# Mutating a minibinder against nucleoid-associated protein KY440_08315

The target is nucleoid-associated protein KY440_08315 from Actinomycetota.

Target sequence: MQQLMKQAQKMQQQLAQAQEQLAATEVSGTAGGGLVTATVTGSGEVLAVKIDPKAVDPDDVESLEDLVVAAIRDAASNAQELQQTTMGPLAGGLGGLGLPGM

Starting binder: SPEAEAEVRRSPLYMLLKMSQTLLDEIARRLRETRDPGEIRELREDLAKVQGMLKSVRRIARVPKRLKPAYYIIEREAEELLRRVDEVAAQ

Computed backbone of the complex, before any changes:
């Protein structure tokens, strides 16, 4: 039990450090060939959206809305890739029983 | 999907929850086998460590939707075990 406790505590500390790293890292996504850029954290918090004035047509706001959504989705996808790279090395091979409720 | 389930099982959070469940099961087993006040105090301290780890995970890493049921079941098991430790200690 003592060895498993120490292993669990070390894993928890490594998860905390990786999550802090993700929250401190900025990841971008774009749409419209760069007309709209979204910035998120590695943990997925949206920080900023930058819109090139060339993307703004007052008579076609729907196209701008679509570009913003696309840029945020691109940023979120890139953040998920970063999460996999950052968190993947922390996975240990504990085969066997599943968790309750799964 | 099997691919989504396999990915969750590889995650570090899944692994920590699995280790926590194993630790709780061992604490429960030892609690049934002992009347030694020193061992009961050790078991209570070990349980506090598991509860601290579970609380820290919730604060630091947002628990994915697929893992929330398991997280809350394990957290509830730890709380129930604490009540049992205190009952045995009072005997």
């Amino acid at each position: 039990m003592q060895q498993l406790m120490k292993q669990a505590q070390k894993m928890q500390q490594q998860l905390a450090q990786a999550q802090e790293q993700l929250a401190a890292t900025e990841v971008s996504g774009t749409a419209g060939g760069g007309l709209v850029t979204a910035t998120v954290t590695g943990s997925g918090e949206v920080l900023a959206v930058k819109i090139d004035p060339k993307a703004v047509d007052p008579d076609d706001v729907e196209s701008l809305e679509d570009l913003v959504v696309a840029a945020i989705r691109d940023a979120a996808s890139n953040a998920q890739e970063l999460q996999q790279t950052t968190m993947g090395p922390l996975a240990g091979g504990l085969g066997g029983l599943g968790l309750p409720g799964m | 999907s099997p691919e989504a389930e396999a990915e969750v099982r590889r995650s570090p959070l899944y692994m920590l929850l699995k280790m926590s469940q194993t630790l709780l099961d061992e604490i429960a087993r030892r609690l049934r086998e002992t009347r030694d006040p020193g061992e009961i105090r050790e078991l209570r301290e070990d349980l506090a460590k598991v509860q601290g780890m579970l609380k820290s995970v919730r604060r630091i890493a947002r628990v994915p939707k697929r893992l929330k049921p398991a997280y809350y079941i394990i957290e509830r098991e730890a709380e129930e075990l604490l009540r049992r430790v205190d009952e045995v200690a009072a005997q």

All structures and effects on binding here come from computation, and none has been measured.

## I73->Y

Upon I73->Y, the complex is predicted to form about as readily as with the starting design. In the binder's fourth helix, I73 rests against target P100, whereas the larger tyrosine finds no lasting partner. The pose shifts, bringing binder L13 to target L90 and A91 while binder P12 and Y14 lose contacts. These changes may cancel, and I73 stays.

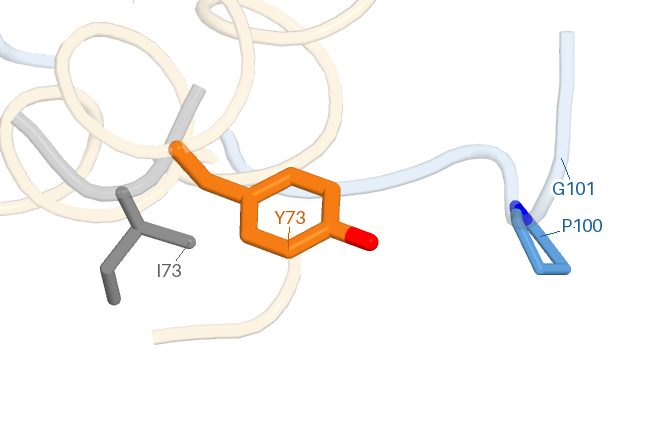
I73->Y near target P100 and G101, with the old side chain gray, the new one orange and target residues blue. In every panel, a dashed line is a polar contact in that particular model; the discussion ignores those that don't recur across predictions.

## E7->D

It would seem that E7->D leaves predicted affinity where it was. E7, in the binder's first helix, hydrogen-bonds to target Q84. Aspartate keeps the charge with a shorter reach and loses that bond, which apparently contributes little. E7 is kept.

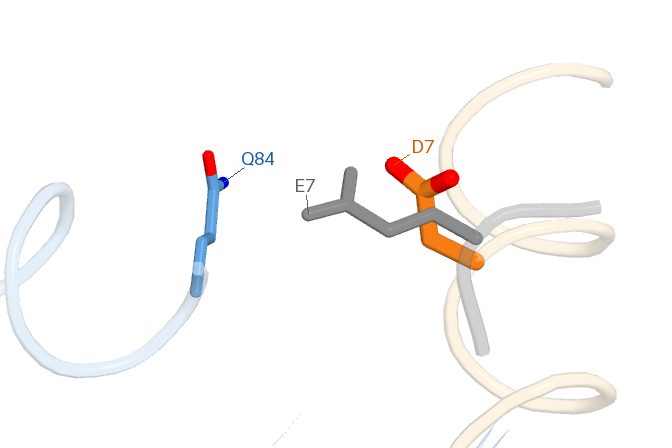
E7->D beside target Q84.

## P69->Y

Under P69->Y, modelled binding is essentially unaffected. The proline in the binder's fourth helix has no regular target contact, while tyrosine reaches target G101. Glycine offers a ring little surface, which may be why the contact adds nothing. The mutation is dropped.

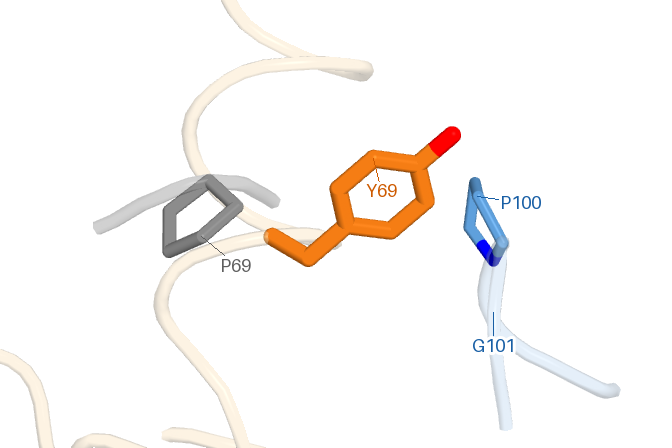
P69->Y near target P100 and G101.

## K49->I and I60->W

With K49->I and I60->W, this candidate is expected to bind about as strongly as the best design so far. Both sit in the binder's third helix. I49 keeps lysine's contact with target M5 and adds Q9, while W60 keeps target Q19 but loses A16. The extra hydrophobic bulk brings no net benefit, and neither mutation is kept.

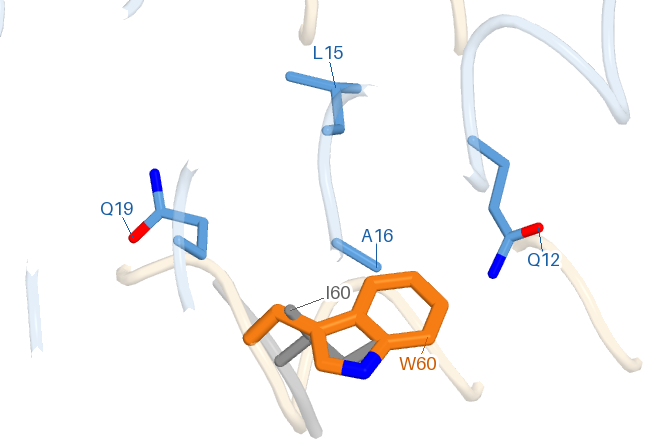
I60->W among target Q12, L15, A16 and Q19.

## I73->T

For I73->T, the prediction is no real change in affinity. The small, polar threonine loses target P100, just as tyrosine did. Two quite different replacements now suggest that this contact is dispensable, and the starting design remains the reference.

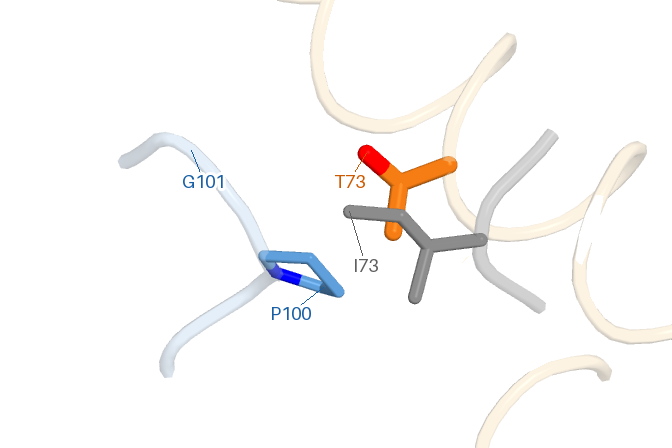
I73->T near target P100 and G101.

## A70->N

Upon A70->N, the complex is predicted to form far more readily. A70, in the binder's fourth helix, touches target L99, but asparagine has no consistent partner, so its own contacts don't explain the gain.

The pose shifts, however. Binder Y14 and L17 also leave target L99, and binder K18 loses its hydrogen bond to the target's L97 backbone. Binder P64 and L67 now meet target G44, and the binder's G52 backbone bonds to target Q12. Possibly a polar residue at 70 discourages the hydrophobic arrangement around the target's tail and favors this new seating. This becomes the best design so far.

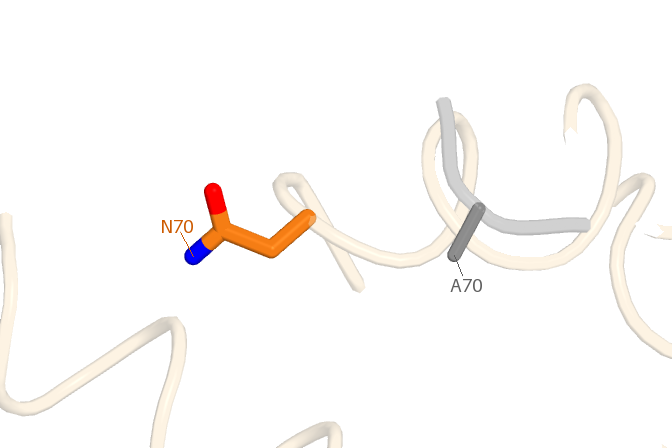
A70->N, with the old binder laid onto the new pose and no target residue close enough to draw.

## P64->Q and K68->H

It would seem that P64->Q with K68->H leaves predicted affinity much higher. Late in the binder's third helix, P64 lies against target G44, whereas glutamine hydrogen-bonds to target Q19 and Q83. In the following loop, K68 only grazes target Q83, while histidine bonds to it and leans on Q80. Binder R66 also gains target G44, and the binder's L67 backbone bonds to target Q80.

Glutamine and histidine can each donate and accept hydrogen bonds, which plausibly suits this glutamine-rich surface. Neither is tested alone, so the credit goes to the pair, and both are carried forward with N70.

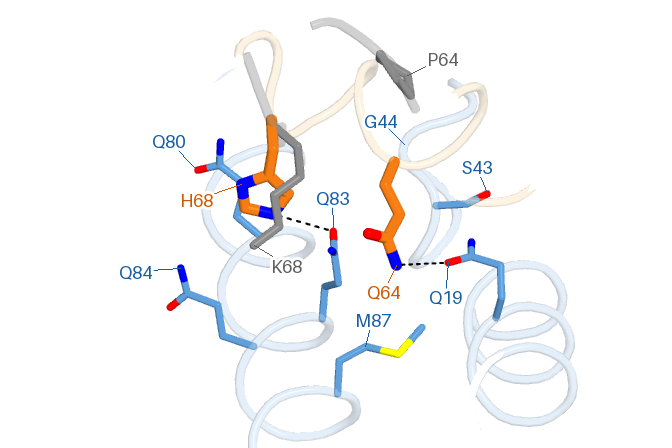
P64->Q and K68->H near target Q19, G44, Q80 and Q83.

## Q64->A and L67->Q

Under Q64->A and L67->Q, modelled binding is worse. Alanine cannot hydrogen-bond through its side chain and loses target Q19 and Q83. L67, at the end of the binder's third helix, nestles among target S43, G44, A76, A79 and Q80. Glutamine there retains only G44 and Q80, including the backbone bond. Either loss could be responsible, and both mutations are discarded.

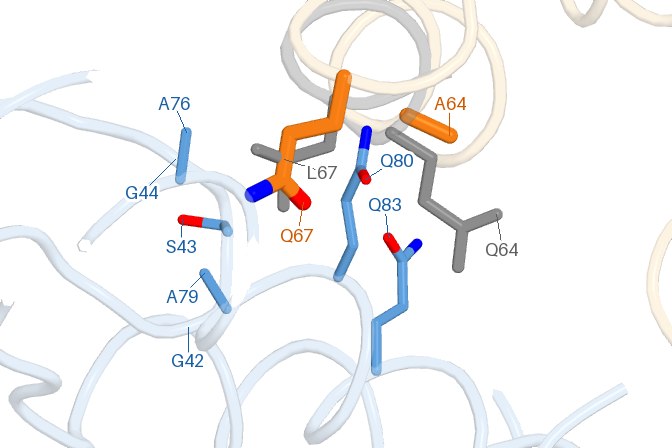
Q64->A and L67->Q near target G44, A76, A79, Q80 and Q83.

## L67->Q

With L67->Q alone, the candidate is expected to bind more weakly than the best design so far. Glutamine only brushes the site that leucine fills, the backbone bond to target Q80 goes, and binder R66 leaves target G44. A hollow lined by glycine and alanines probably suits a branched hydrocarbon better than an amide that needs polar partners. L67 stays.

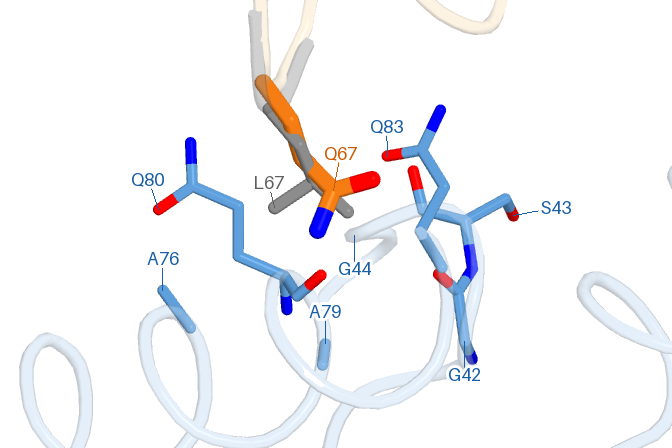
L67->Q beside target S43, G44, A76, A79 and Q80.

## A28->V and L67->Q

For A28->V with L67->Q, the prediction is a loss of affinity. Position 28, in the binder's second helix, makes no sustained target contact as either residue, and Q67 holds only target G44. Since L67->Q is unfavorable by itself, it is the likely cause. Neither mutation is kept.

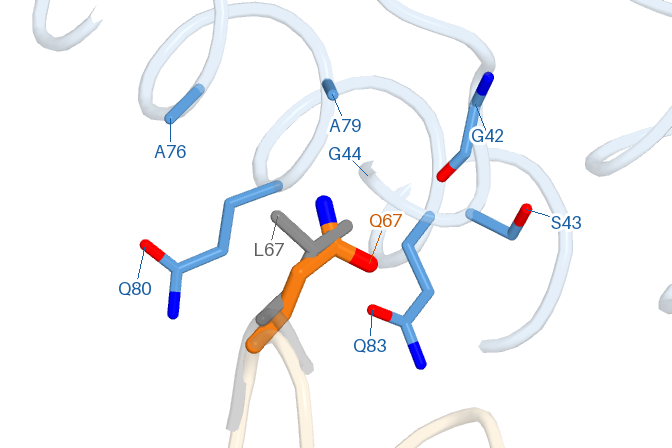
L67->Q near target G44, A76, A79 and Q80.

## M53->S

Upon M53->S, the complex is predicted to form about as readily. From the binder's third helix, M53 spans target A8, Q9 and Q12, while the short serine just skims Q12. Binder K49 picks up target Q9 and binder V50 picks up target M5, perhaps compensating. M53 is retained.

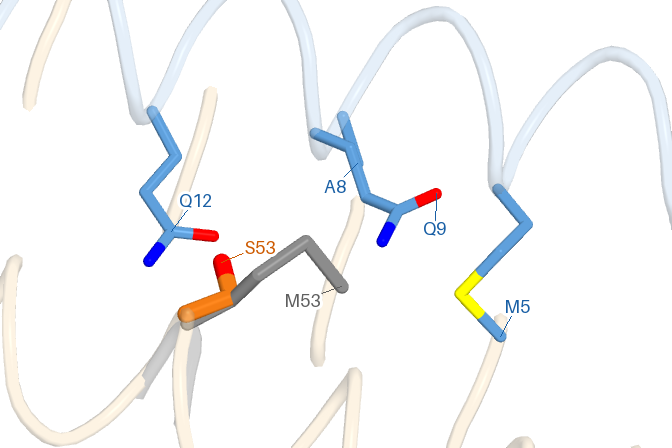
M53->S facing target M5, A8, Q9 and Q12.

## M15->A

It would seem that M15->A leaves computed affinity unchanged. M15, in the binder's second helix, reaches target M11, A91 and L99, and alanine keeps only M11. Those outer contacts appear to matter little, but trimming them gains nothing, so methionine stays.

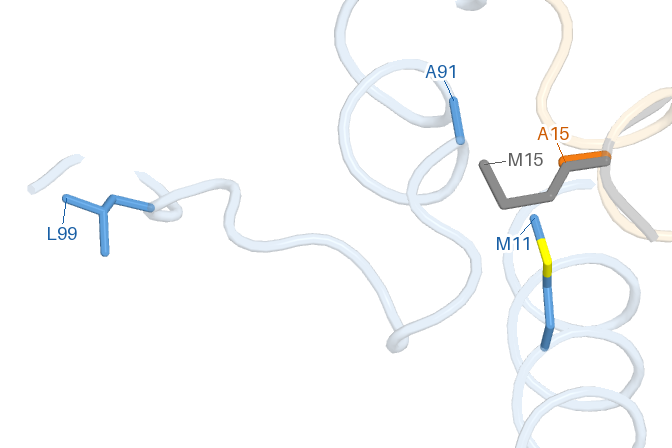
M15->A near target M11, A91 and L99.

## M19->F

Under M19->F, modelled binding is about the same. M19, also in the binder's second helix, lies along target L4, Q7 and A8. Phenylalanine keeps L4 and trades the others for M11, L94, L99 and M102. The ring finds suitably hydrophobic company with no evident advantage, and it is not adopted.

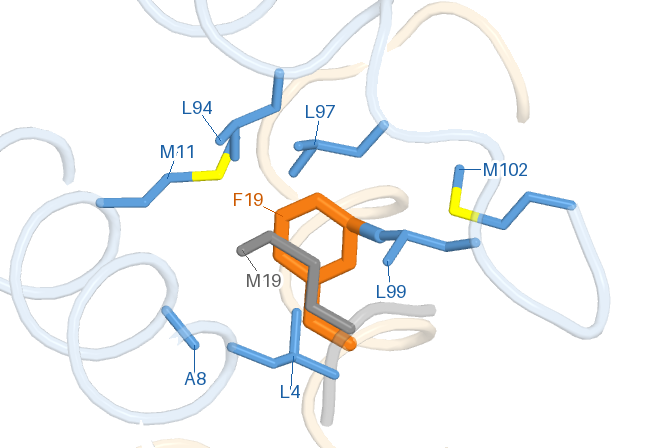
M19->F among target L4, A8, M11, L94, L99 and M102.

## Q64->M and H68->N

With Q64->M and H68->N, the candidate is expected to bind about as strongly as the best design so far. Methionine replaces the hydrogen bonds to target Q19 and Q83 with packing against Q83 and M87. Asparagine loses histidine's bond to target Q83 and scarcely reaches Q80, and the binder's L67 backbone bond also goes.

Those hydrogen bonds therefore look replaceable, perhaps by methionine's nonpolar contacts. Q64 and H68 nevertheless stay.

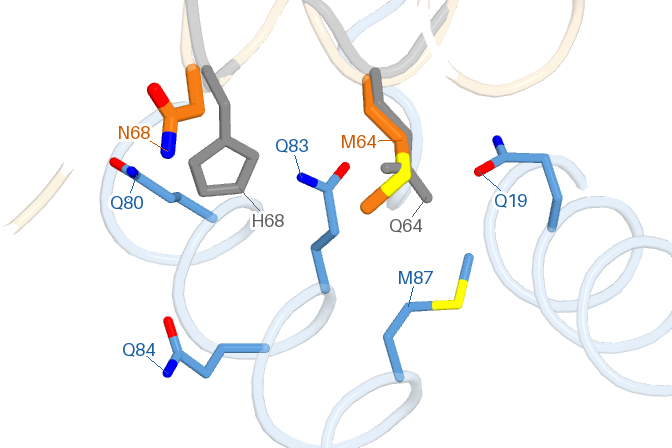
Q64->M and H68->N near target Q19, Q80, Q83 and M87.

## R66->T

For R66->T, the prediction is no appreciable change in affinity. Near the end of the binder's third helix, arginine hydrogen-bonds to target S43 and touches G44. Threonine keeps only G44, suggesting that neither the bond nor the charge is essential. R66 remains.

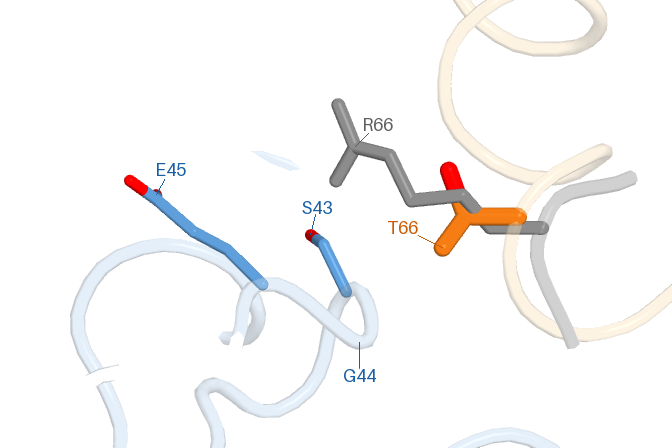
R66->T beside target S43, G44 and E45.

## Q64->Y and L67->H

Upon Q64->Y and L67->H, the complex is predicted to form far less readily. Tyrosine touches target M87 but gives up Q19 and Q83. Histidine keeps only target G44 from leucine's site, and binder R66 loses G44. A polar ring at 67 probably fits poorly, in line with the glutamine results, though the rigid tyrosine may share the blame. Both are discarded.

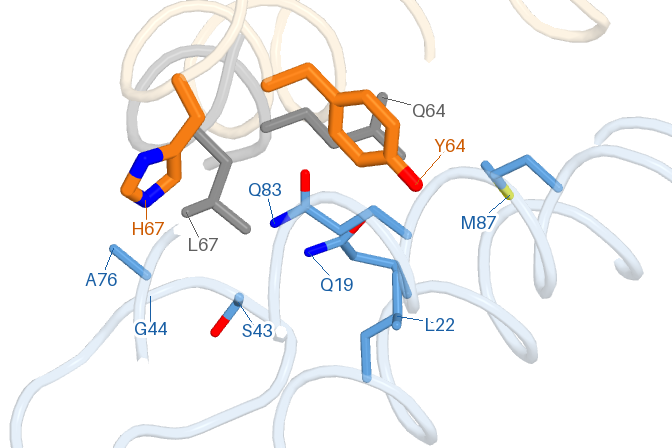
Q64->Y and L67->H near target Q19, G44, A76, Q83 and M87.

## L43->D and S56->A

It would seem that L43->D with S56->A leaves predicted affinity where it was. Both lie in the binder's third helix. Leucine only grazes target M1, and aspartate loses that touch, while alanine meets target Q12 as serine does. Little appears to be at stake in either swap, and neither is carried forward.

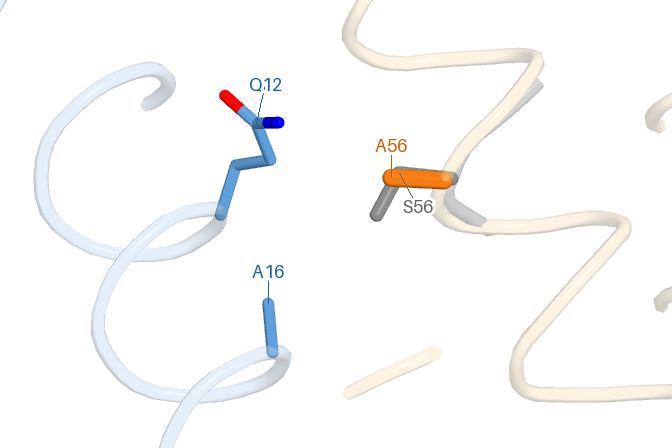
S56->A near target Q12 and A16.

## E26->R

Under E26->R, modelled binding is essentially unaffected. E26, in the binder's second helix, rests on target M1, whereas arginine only brushes M1 and L4. With those nonpolar neighbors, the sign of the charge seems unimportant. E26 stays.

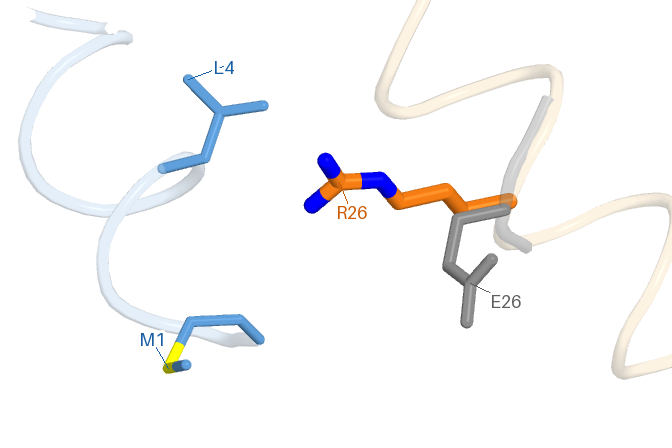
E26->R near target M1 and L4.

## What the predictions favor

The best design overall carries P64->Q, K68->H and A70->N. It is predicted to bind far better than the starting design, with a confidently modelled interface.

Final binder: SPEAEAEVRRSPLYMLLKMSQTLLDEIARRLRETRDPGEIRELREDLAKVQGMLKSVRRIARVQKRLHPNYYIIEREAEELLRRVDEVAAQ

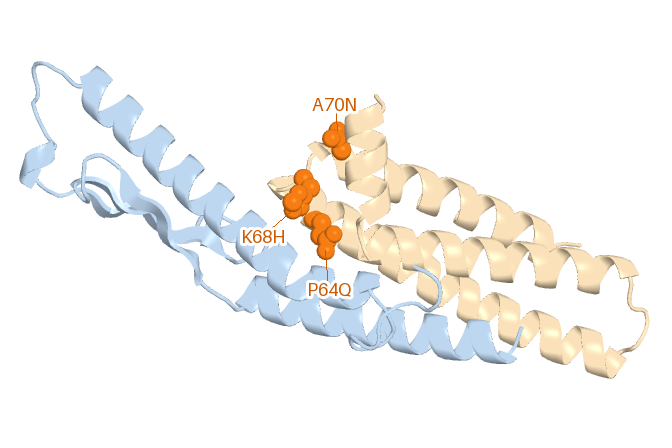
The whole final complex, with the target pale blue, the binder pale orange and side chains that differ from the start as orange spheres.

The predictions favor a largely hydrophobic face along the target's first helix, where binder L16, M19, L23 and M53 cover target L4, M5, A8, Q12 and L15. Binder L16 and L23 are untested, while 19, 53 and nearby 15 tolerate changes in size without improving.

The clearest preference is for leucine at binder 67, seated between the target's S43 and G44 loop and its A76, A79 and Q80. Beside it, binder Q64 and H68 supply polar partners for target Q19 and Q83, although methionine with asparagine does about as well. At binder 70, asparagine is favored over alanine, apparently through the pose it encourages.

Avoid polar replacements at binder 67, and expect little from adding bulk toward the target's tail, since new contacts there bring no predicted gain.